# Mutating a nanobody against a Chloroflexota thioesterase domain

Target, a thioesterase domain-containing protein from Chloroflexota: MDKWPADLDPKALAQWVERHFDGTLMGLLGMQVIEVSKERAVVELPFHTGITTPSGHVHAGAMVSLADTSATFAAMAVSEPAVPLEEMPVAVSISSQIVGNVQEGTLRSESTVTHPGRTLMAVTTRITADGGKLLALVNSSHYIRPHSGIKEPT

Starting binder, a 125-residue nanobody: QVQLVESGGGSVQAGGSLRLSCAASGSYNSLYAMGWFRQAPGKEREGVAALVLRSELEYYANSVKGRFTVSLDNAKNTVYLQMNSLKPEDTALYYCAARVGGGKKPLDPEDYDYWGQGTQVTVSA

The two are predicted to dock like this:
Amino acid sequence: MDKWPADLDPKALAQWVERHFDGTLMGLLGMQVIEVSKERAVVELPFHTGITTPSGHVHAGAMVSLADTSATFAAMAVSEPAVPLEEMPVAVSISSQIVGNVQEGTLRSESTVTHPGRTLMAVTTRITADGGKLLALVNSSHYIRPHSGIKEPT
Amino acid sequence: QVQLVESGGGSVQAGGSLRLSCAASGSYNSLYAMGWFRQAPGKEREGVAALVLRSELEYYANSVKGRFTVSLDNAKNTVYLQMNSLKPEDTALYYCAARVGGGKKPLDPEDYDYWGQGTQVTVSA
């Protein structure tokens, strides 16, 4: 399986990640990976009716899915490189406060690691609309799997 | 609504090059991706190349990898298909298409919402 590359710049890494969205939830919803780096991960989701409730507003679950996606990549970018995609960090808790919504434009999810633990990483994510309006604030914890050739945490 | 206008088709000898253009108008900012499709006589329409507009991720059919390049001019809302090393098998009616949302496959015509009228490409032996 493909391994997380060690030497790509943030945009090239984002495109490498996005190539793996075919046939996944991220691809079905139309998520686009804009940046993946040690500083942050940015994923965007253009509005369309396929991510809405019957009211025409974005489904809270779409926002949670978007935040989980960017948070996982932020956690992966901070952890050690060259890990197979099957061993990417796994969300073990996600807590969201949905404080806004939209019916047009693009949702932007920006995630940063707030605690880079060796086994468990804490990630904070902000989802904003065009112009910077806050839609959601999401805190999540991600389990970092041990894998072959990686030193055991102390 | 989105309208798509292709241009740049024509006839060329095998080994030659052509560049197709697709100008998008209307609700361009709502688009997820634009792609190029082709249909040869008696065959089903097939995906050739696609470009995800915000991330600029490129997809290519195996039969055209290394020979065709898709690119974007954001200032003109125009996607190009540069076709090099053309073969007689590339002869087809080429369509530009655009889609609003994501889907299962970037080169699946059933996932595309808007279509141009097509431009003919003919490659002689």

The site spans the target's helical residues K11, Q15, E18 and R19, a strand carrying Q32, and nearby residues including D22, G27, G30, E44, H48 and T106. The nanobody meets it with its three binding loops, CDR1, CDR2 and CDR3. Numbering is sequential along each chain rather than by an antibody scheme, and every mutation is in the binder.

All structures and outcomes here are computed predictions, untested by experiment.

## Y to F at position 32

Y32, in CDR1, rests against the target's G30 and Q32. Is it true that changing it to F leaves binding unaffected?

Prediction: No, binding drops, and the starting design stays. The variant has no reliable pose. Only a hydroxyl is removed, which suggests that this group matters, although the contacts do not show how.

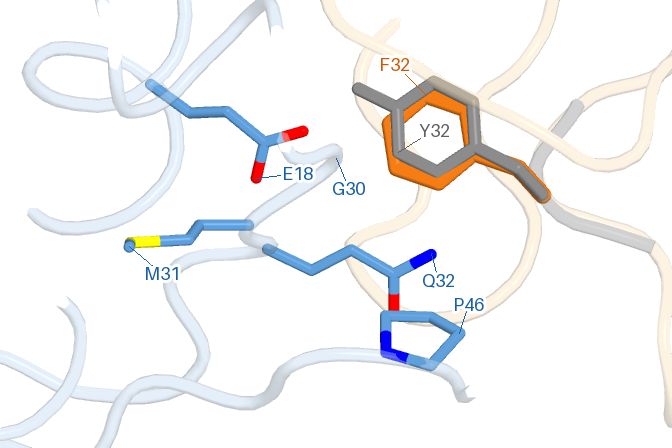
Y to F at position 32 near target G30 and Q32, with the old side chain gray, the new one orange and target residues blue. Here and below, any dashes link polar atoms that lie close in one sampled model; the description keeps to bonds found in a majority of the models.

## Y to F at position 28 and V to R at position 52

Y28, in CDR1, has no lasting target contact, while V52, in CDR2, lies against the target's Q32. Which binds more tightly, the double mutant or the starting design?

Prediction: The double mutant, which becomes the best design so far. F28 remains uninvolved, but R52 forms salt bridges with the target's E18 and D22. Binder Y32 and S55 gain hydrogen bonds to target Q32, while binder P106 loses contact with target D22. A long, positive side chain reaching an acidic patch is the likely benefit, though neither mutation is tried alone.

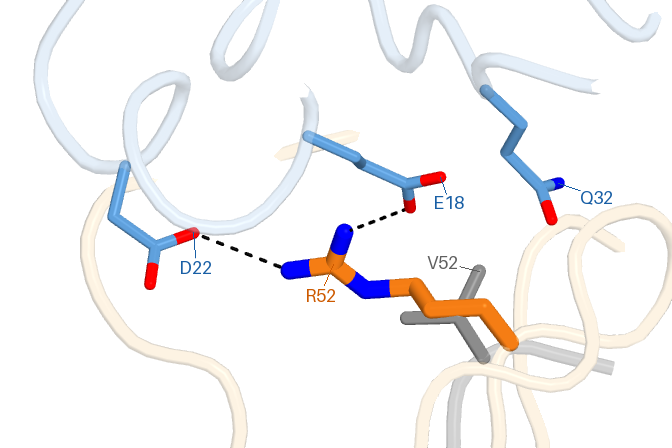
V to R at position 52, with target E18, D22 and Q32.

## V to P at position 100

V100, in CDR3, leans on the target's H48. Does changing it to P make the association less stable?

Prediction: No, stability is about the same, and the mutation is not kept. P100 only grazes the target's P46, F47 and H48, so valine's packing probably contributes little.

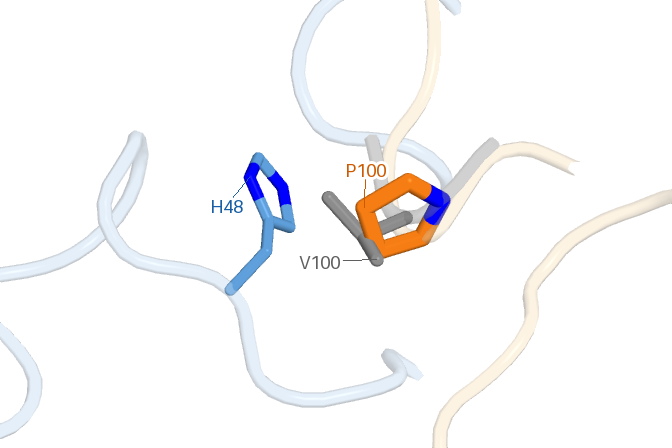
V to P at position 100, with target H48.

## G to A at position 103

G103, in CDR3, forms a backbone-to-backbone hydrogen bond with the target's G27. Does the variant with A here lose affinity?

Prediction: No, affinity is preserved, but without a gain G103 stays. A103 merely brushes target G27, suggesting that the hydrogen bond is dispensable.

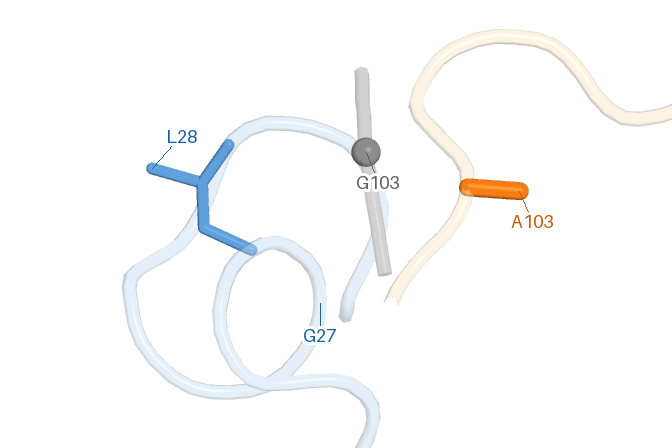
G to A at position 103, with target G27 and L28.

## R to F at position 54

R54, in CDR2, forms a salt bridge with the target's E44, packs against target Q32 and hydrogen-bonds to it through the binder backbone. Would binding be unaffected by F here?

Prediction: No, binding falls, so R54 stays. F54 lies against the target's Q32 and I34, but the salt bridge and backbone bond disappear. Binder Y32 and S55 also lose their hydrogen bonds to target Q32, though binder R52 gains one to the backbone of target E18. Hydrophobic packing apparently cannot replace this polar network.

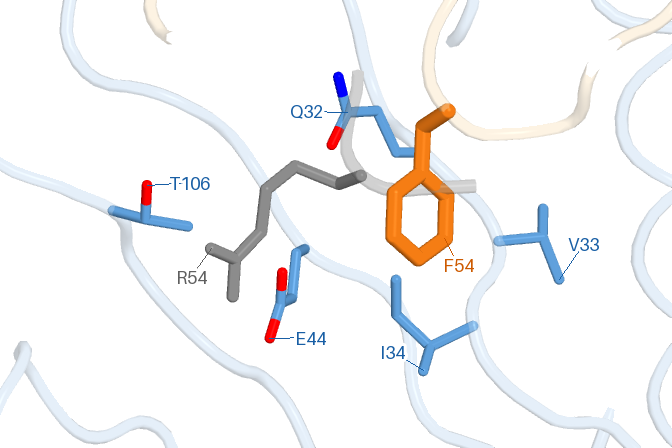
R to F at position 54, with target Q32, I34 and E44.

## L to V at position 31

L31, in CDR1, just skims the target's P46. Which binds more tightly, the variant with V or the best design so far?

Prediction: Neither; they look equivalent, and L31 is retained. The shorter V31 makes no persistent contact, and there was probably little to lose.

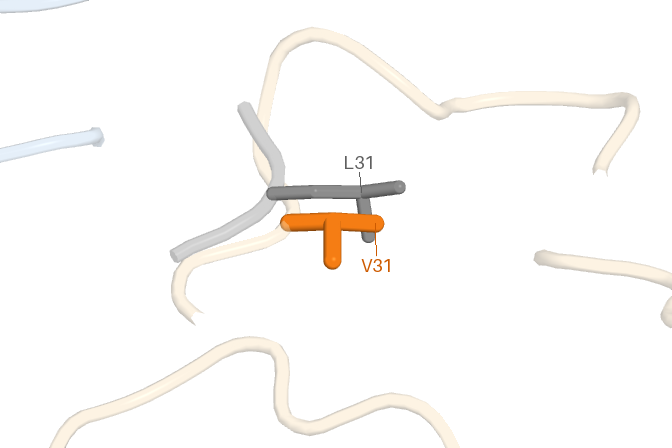
L to V at position 31, with no target residue close enough to draw.

## D to N at position 111

D111, in CDR3, makes no regular contact with the target. Does changing it to N destabilize the association?

Prediction: No, the association becomes more stable, and this is now the best design so far. N111 also stays off the target, but binder N29 gains a hydrogen bond to target D130. Removing a negative charge may help indirectly, through loop shape or overall electrostatics.

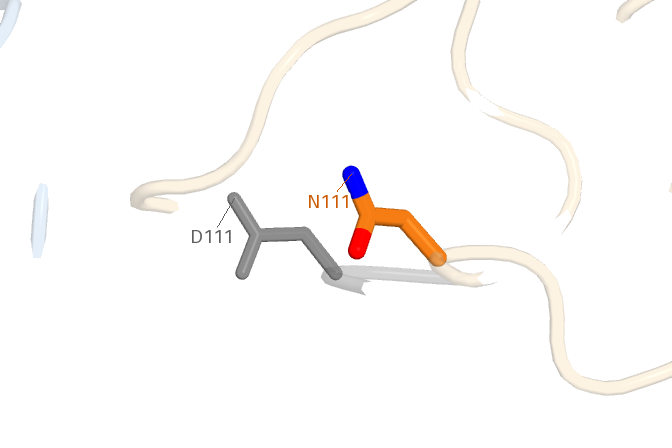
D to N at position 111, with no target residue near enough to show.

## N to D at position 29 and R to E at position 54

N29, in CDR1, packs against the target's G105 and hydrogen-bonds to target T106 and D130. R54 bridges to target E44 and contacts target Q32 and T106. Does the variant with D29 and E54 lose affinity?

Prediction: Yes, a great deal, and both mutations are discarded. No dependable pose emerges. Each mutation would put a negative charge beside an acidic target residue, D130 or E44, so repulsion is plausible, but their effects cannot be separated.

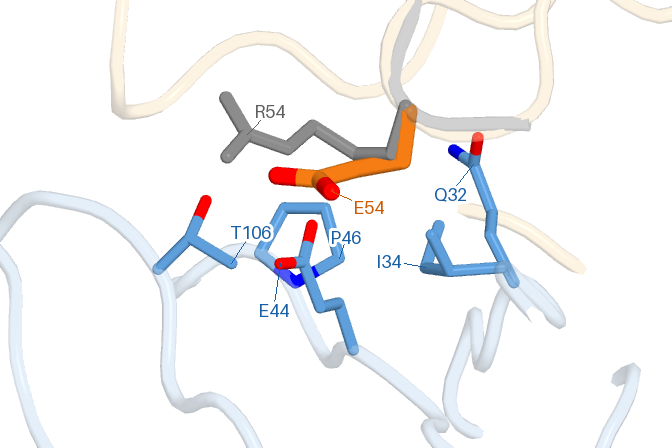
R to E at position 54, laid onto the earlier design's pose, with target Q32, E44 and T106.

## N to Q at position 29 and S to Y at position 55

N29 contacts the target's G105, T106 and D130. S55, in CDR2, hydrogen-bonds to target Q15, E18 and Q32. Is it true that Q29 and Y55 together leave binding unchanged?

Prediction: No, binding drops sharply, and neither is kept. The variant finds no convincing pose. Tyrosine may be too bulky for serine's polar niche, although the longer Q29 could also be responsible.

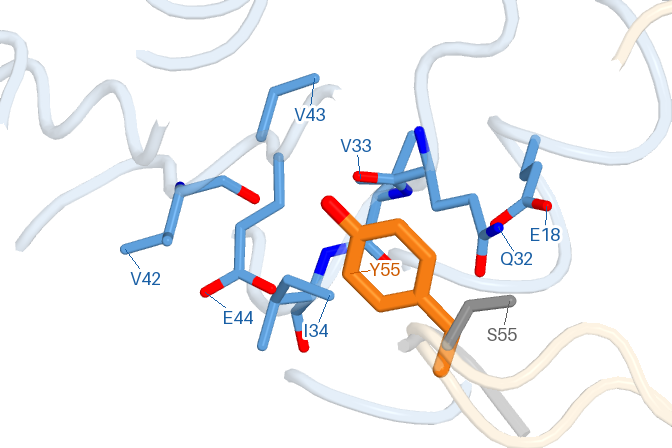
S to Y at position 55, laid onto the earlier design's pose, with target E18, Q32 and E44.

## Y to G at position 59

Y59, in CDR2, has no stable target contact. Compare the variant carrying G with the best design so far: which binds more tightly?

Prediction: The variant, which is carried forward. G59 makes no lasting contact either, so the contacts do not explain the gain. Glycine's flexibility might help the loop settle.

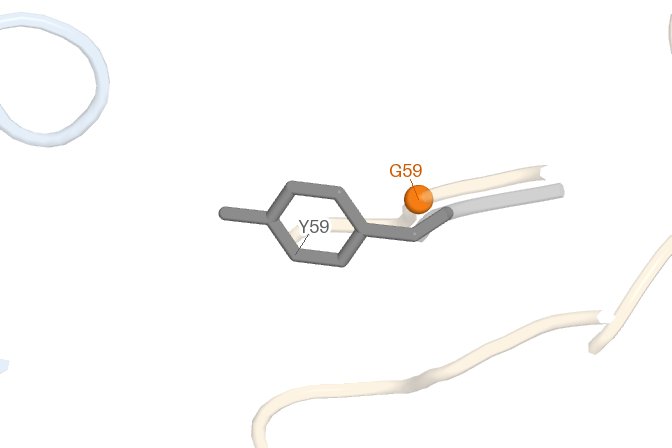
Y to G at position 59, with no target residue close enough to draw.

## N to K at position 29 and S to D at position 30

In CDR1, N29 now contacts the target only through a backbone hydrogen bond to T106, and S30 bonds to the backbone of target G105. Do K29 and D30 make the association less stable?

Prediction: Yes, much less stable, and both are dropped. D30 keeps the bond to target G105, but K29 only grazes target E104 and T106. The lost backbone bond could be the cause, as could placing an acid near the target's E104 and D130.

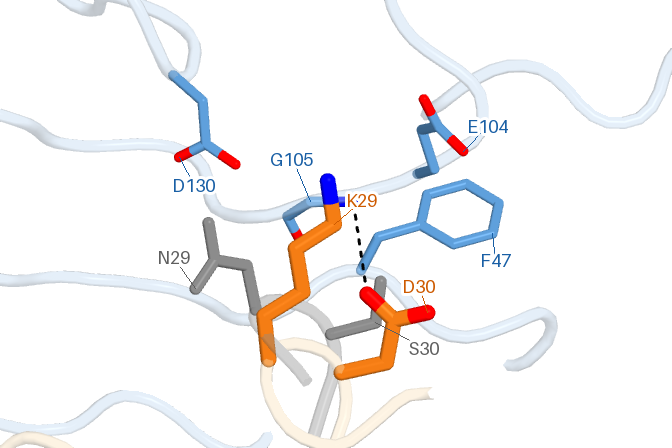
N to K at position 29 and S to D at position 30, with target E104, G105 and D130.

## Y to L at position 32

Y32 packs against the target's G30 and Q32, and its backbone hydrogen-bonds to the latter. Does the variant with L lose affinity?

Prediction: Yes, the loss is large, so Y32 stays. L32 keeps the backbone bond and the contact with target G30, but no longer packs against target Q32. Given the phenylalanine result, hydrophobic bulk alone seems insufficient here.

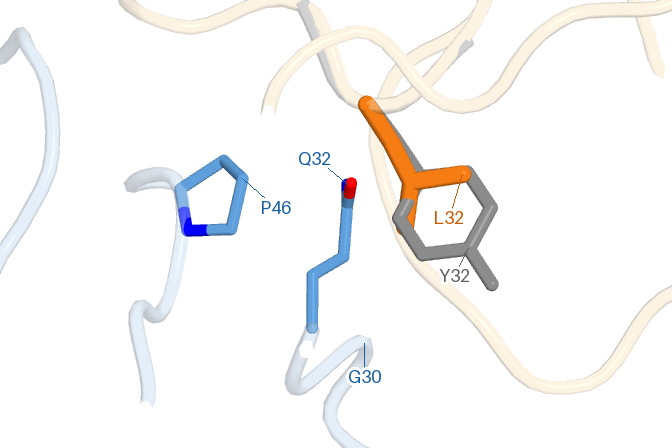
Y to L at position 32, with target G30, Q32 and P46.

## S to N at position 30 and G to K at position 103

S30 bonds to the backbone of the target's G105, and G103 to that of target G27. Would N30 and K103 leave binding unaffected?

Prediction: No, binding weakens, and the pair is set aside. N30 preserves its hydrogen bond, while K103 makes only glancing contact with target G27. Alanine lost the same bond harmlessly, so lysine's size or charge, or the change at position 30, is a likelier cause.

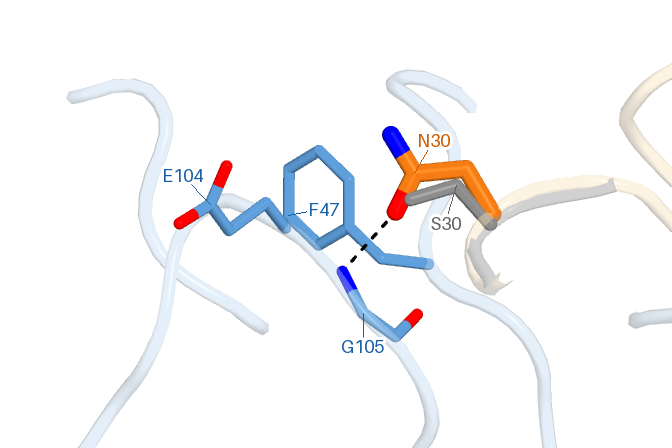
S to N at position 30, with target F47, E104 and G105.

## Y to S at position 32

Y32 lies against the target's G30 and Q32, with a backbone bond to the latter. Which binds more tightly, the variant with S or the best design so far?

Prediction: The best design so far, which stays. S32 retains the backbone bond but loses the packing. Binder N29, S30 and S55 also lose hydrogen bonds to target T106, G105 and Q32, respectively. Tyrosine may therefore help position its neighbors, though why serine costs less than leucine is unclear.

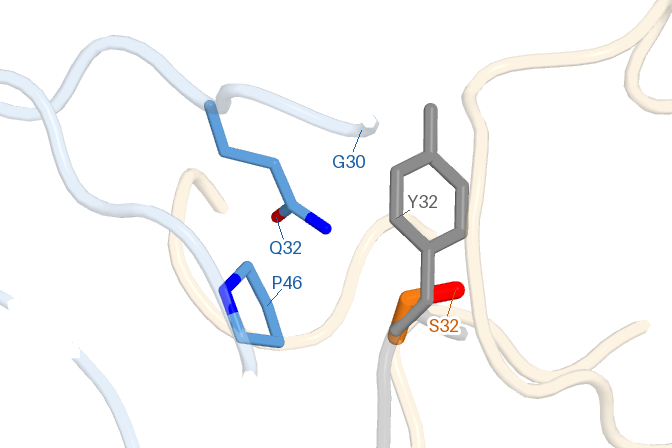
Y to S at position 32, with target G30, Q32 and P46.

## R to P at position 54 and G to D at position 103

R54 engages the target's Q32, E44 and T106, while G103 bonds to target G27. Do P54 and D103 destabilize the association?

Prediction: Yes, severely, and neither is kept. No trustworthy pose results. Proline can neither form a salt bridge nor donate a backbone hydrogen bond, which may explain the loss, but D103 could contribute too.

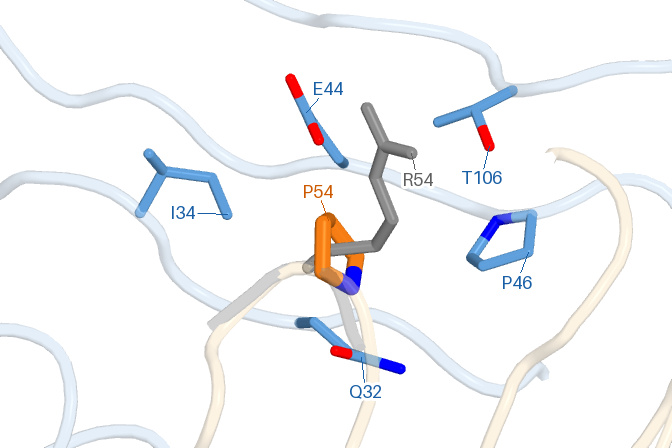
R to P at position 54, laid onto the earlier design's pose, with target Q32, E44 and T106.

## R to W at position 54

R54 pairs with the target's E44, packs against target Q32 and T106, and makes a backbone bond to target Q32. Does the variant with W lose affinity?

Prediction: Yes, heavily, so R54 stays. The variant has no reliable pose. Like phenylalanine, tryptophan lacks the charge to pair with target E44, and its larger ring system may be harder to accommodate.

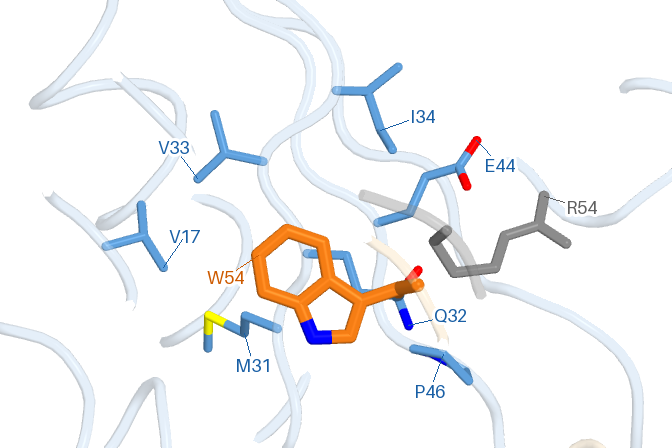
R to W at position 54, with target Q32, I34 and E44.

## The resulting design

The best design overall carries Y to F at position 28, V to R at position 52, Y to G at position 59 and D to N at position 111. It is predicted to bind far better than the starting design, with a confidently modelled interface.

Its sequence: QVQLVESGGGSVQAGGSLRLSCAASGSFNSLYAMGWFRQAPGKEREGVAALRLRSELEGYANSVKGRFTVSLDNAKNTVYLQMNSLKPEDTALYYCAARVGGGKKPLDPENYDYWGQGTQVTVSA

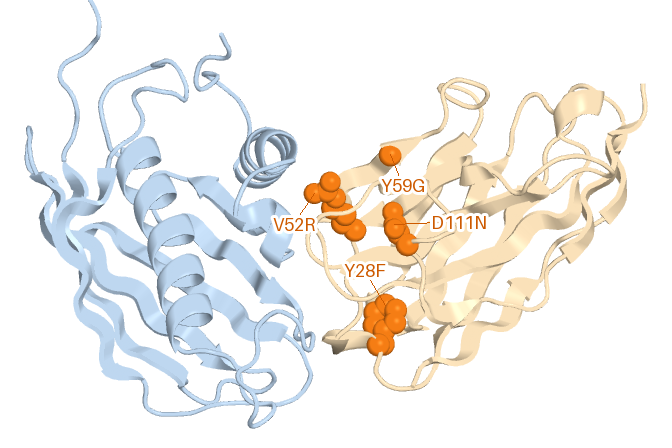
The whole final complex, with the target pale blue, the binder pale orange and side chains that differ from the start as orange spheres.

## What this target wants from a binder

The predictions favor a polar CDR2 with arginines facing the target's acids: binder R52 against E18 and D22, and binder R54 against E44. Every design that replaces R54 fares worse, including those that only swap in an aromatic ring. Binder S55 adds hydrogen bonds to target Q15, E18 and Q32, and probably needs to stay small. Binder E56 pairs with target K11 and binder L57 packs along the target helix, though neither is varied.

In CDR1, the predictions favor tyrosine at position 32, against target G30 and Q32, over F, L or S. The small, neutral, polar N29 and S30 are best retained, although the evidence comes only from paired mutations.

Binder positions 31, 100 and 103 tolerate V, P and A, respectively, while G59 and N111 improve predicted binding without steady target contact. The main things to avoid appear to be placing acids beside the target's acidic residues and trading the hydrogen bonds around its Q32 for hydrophobic bulk.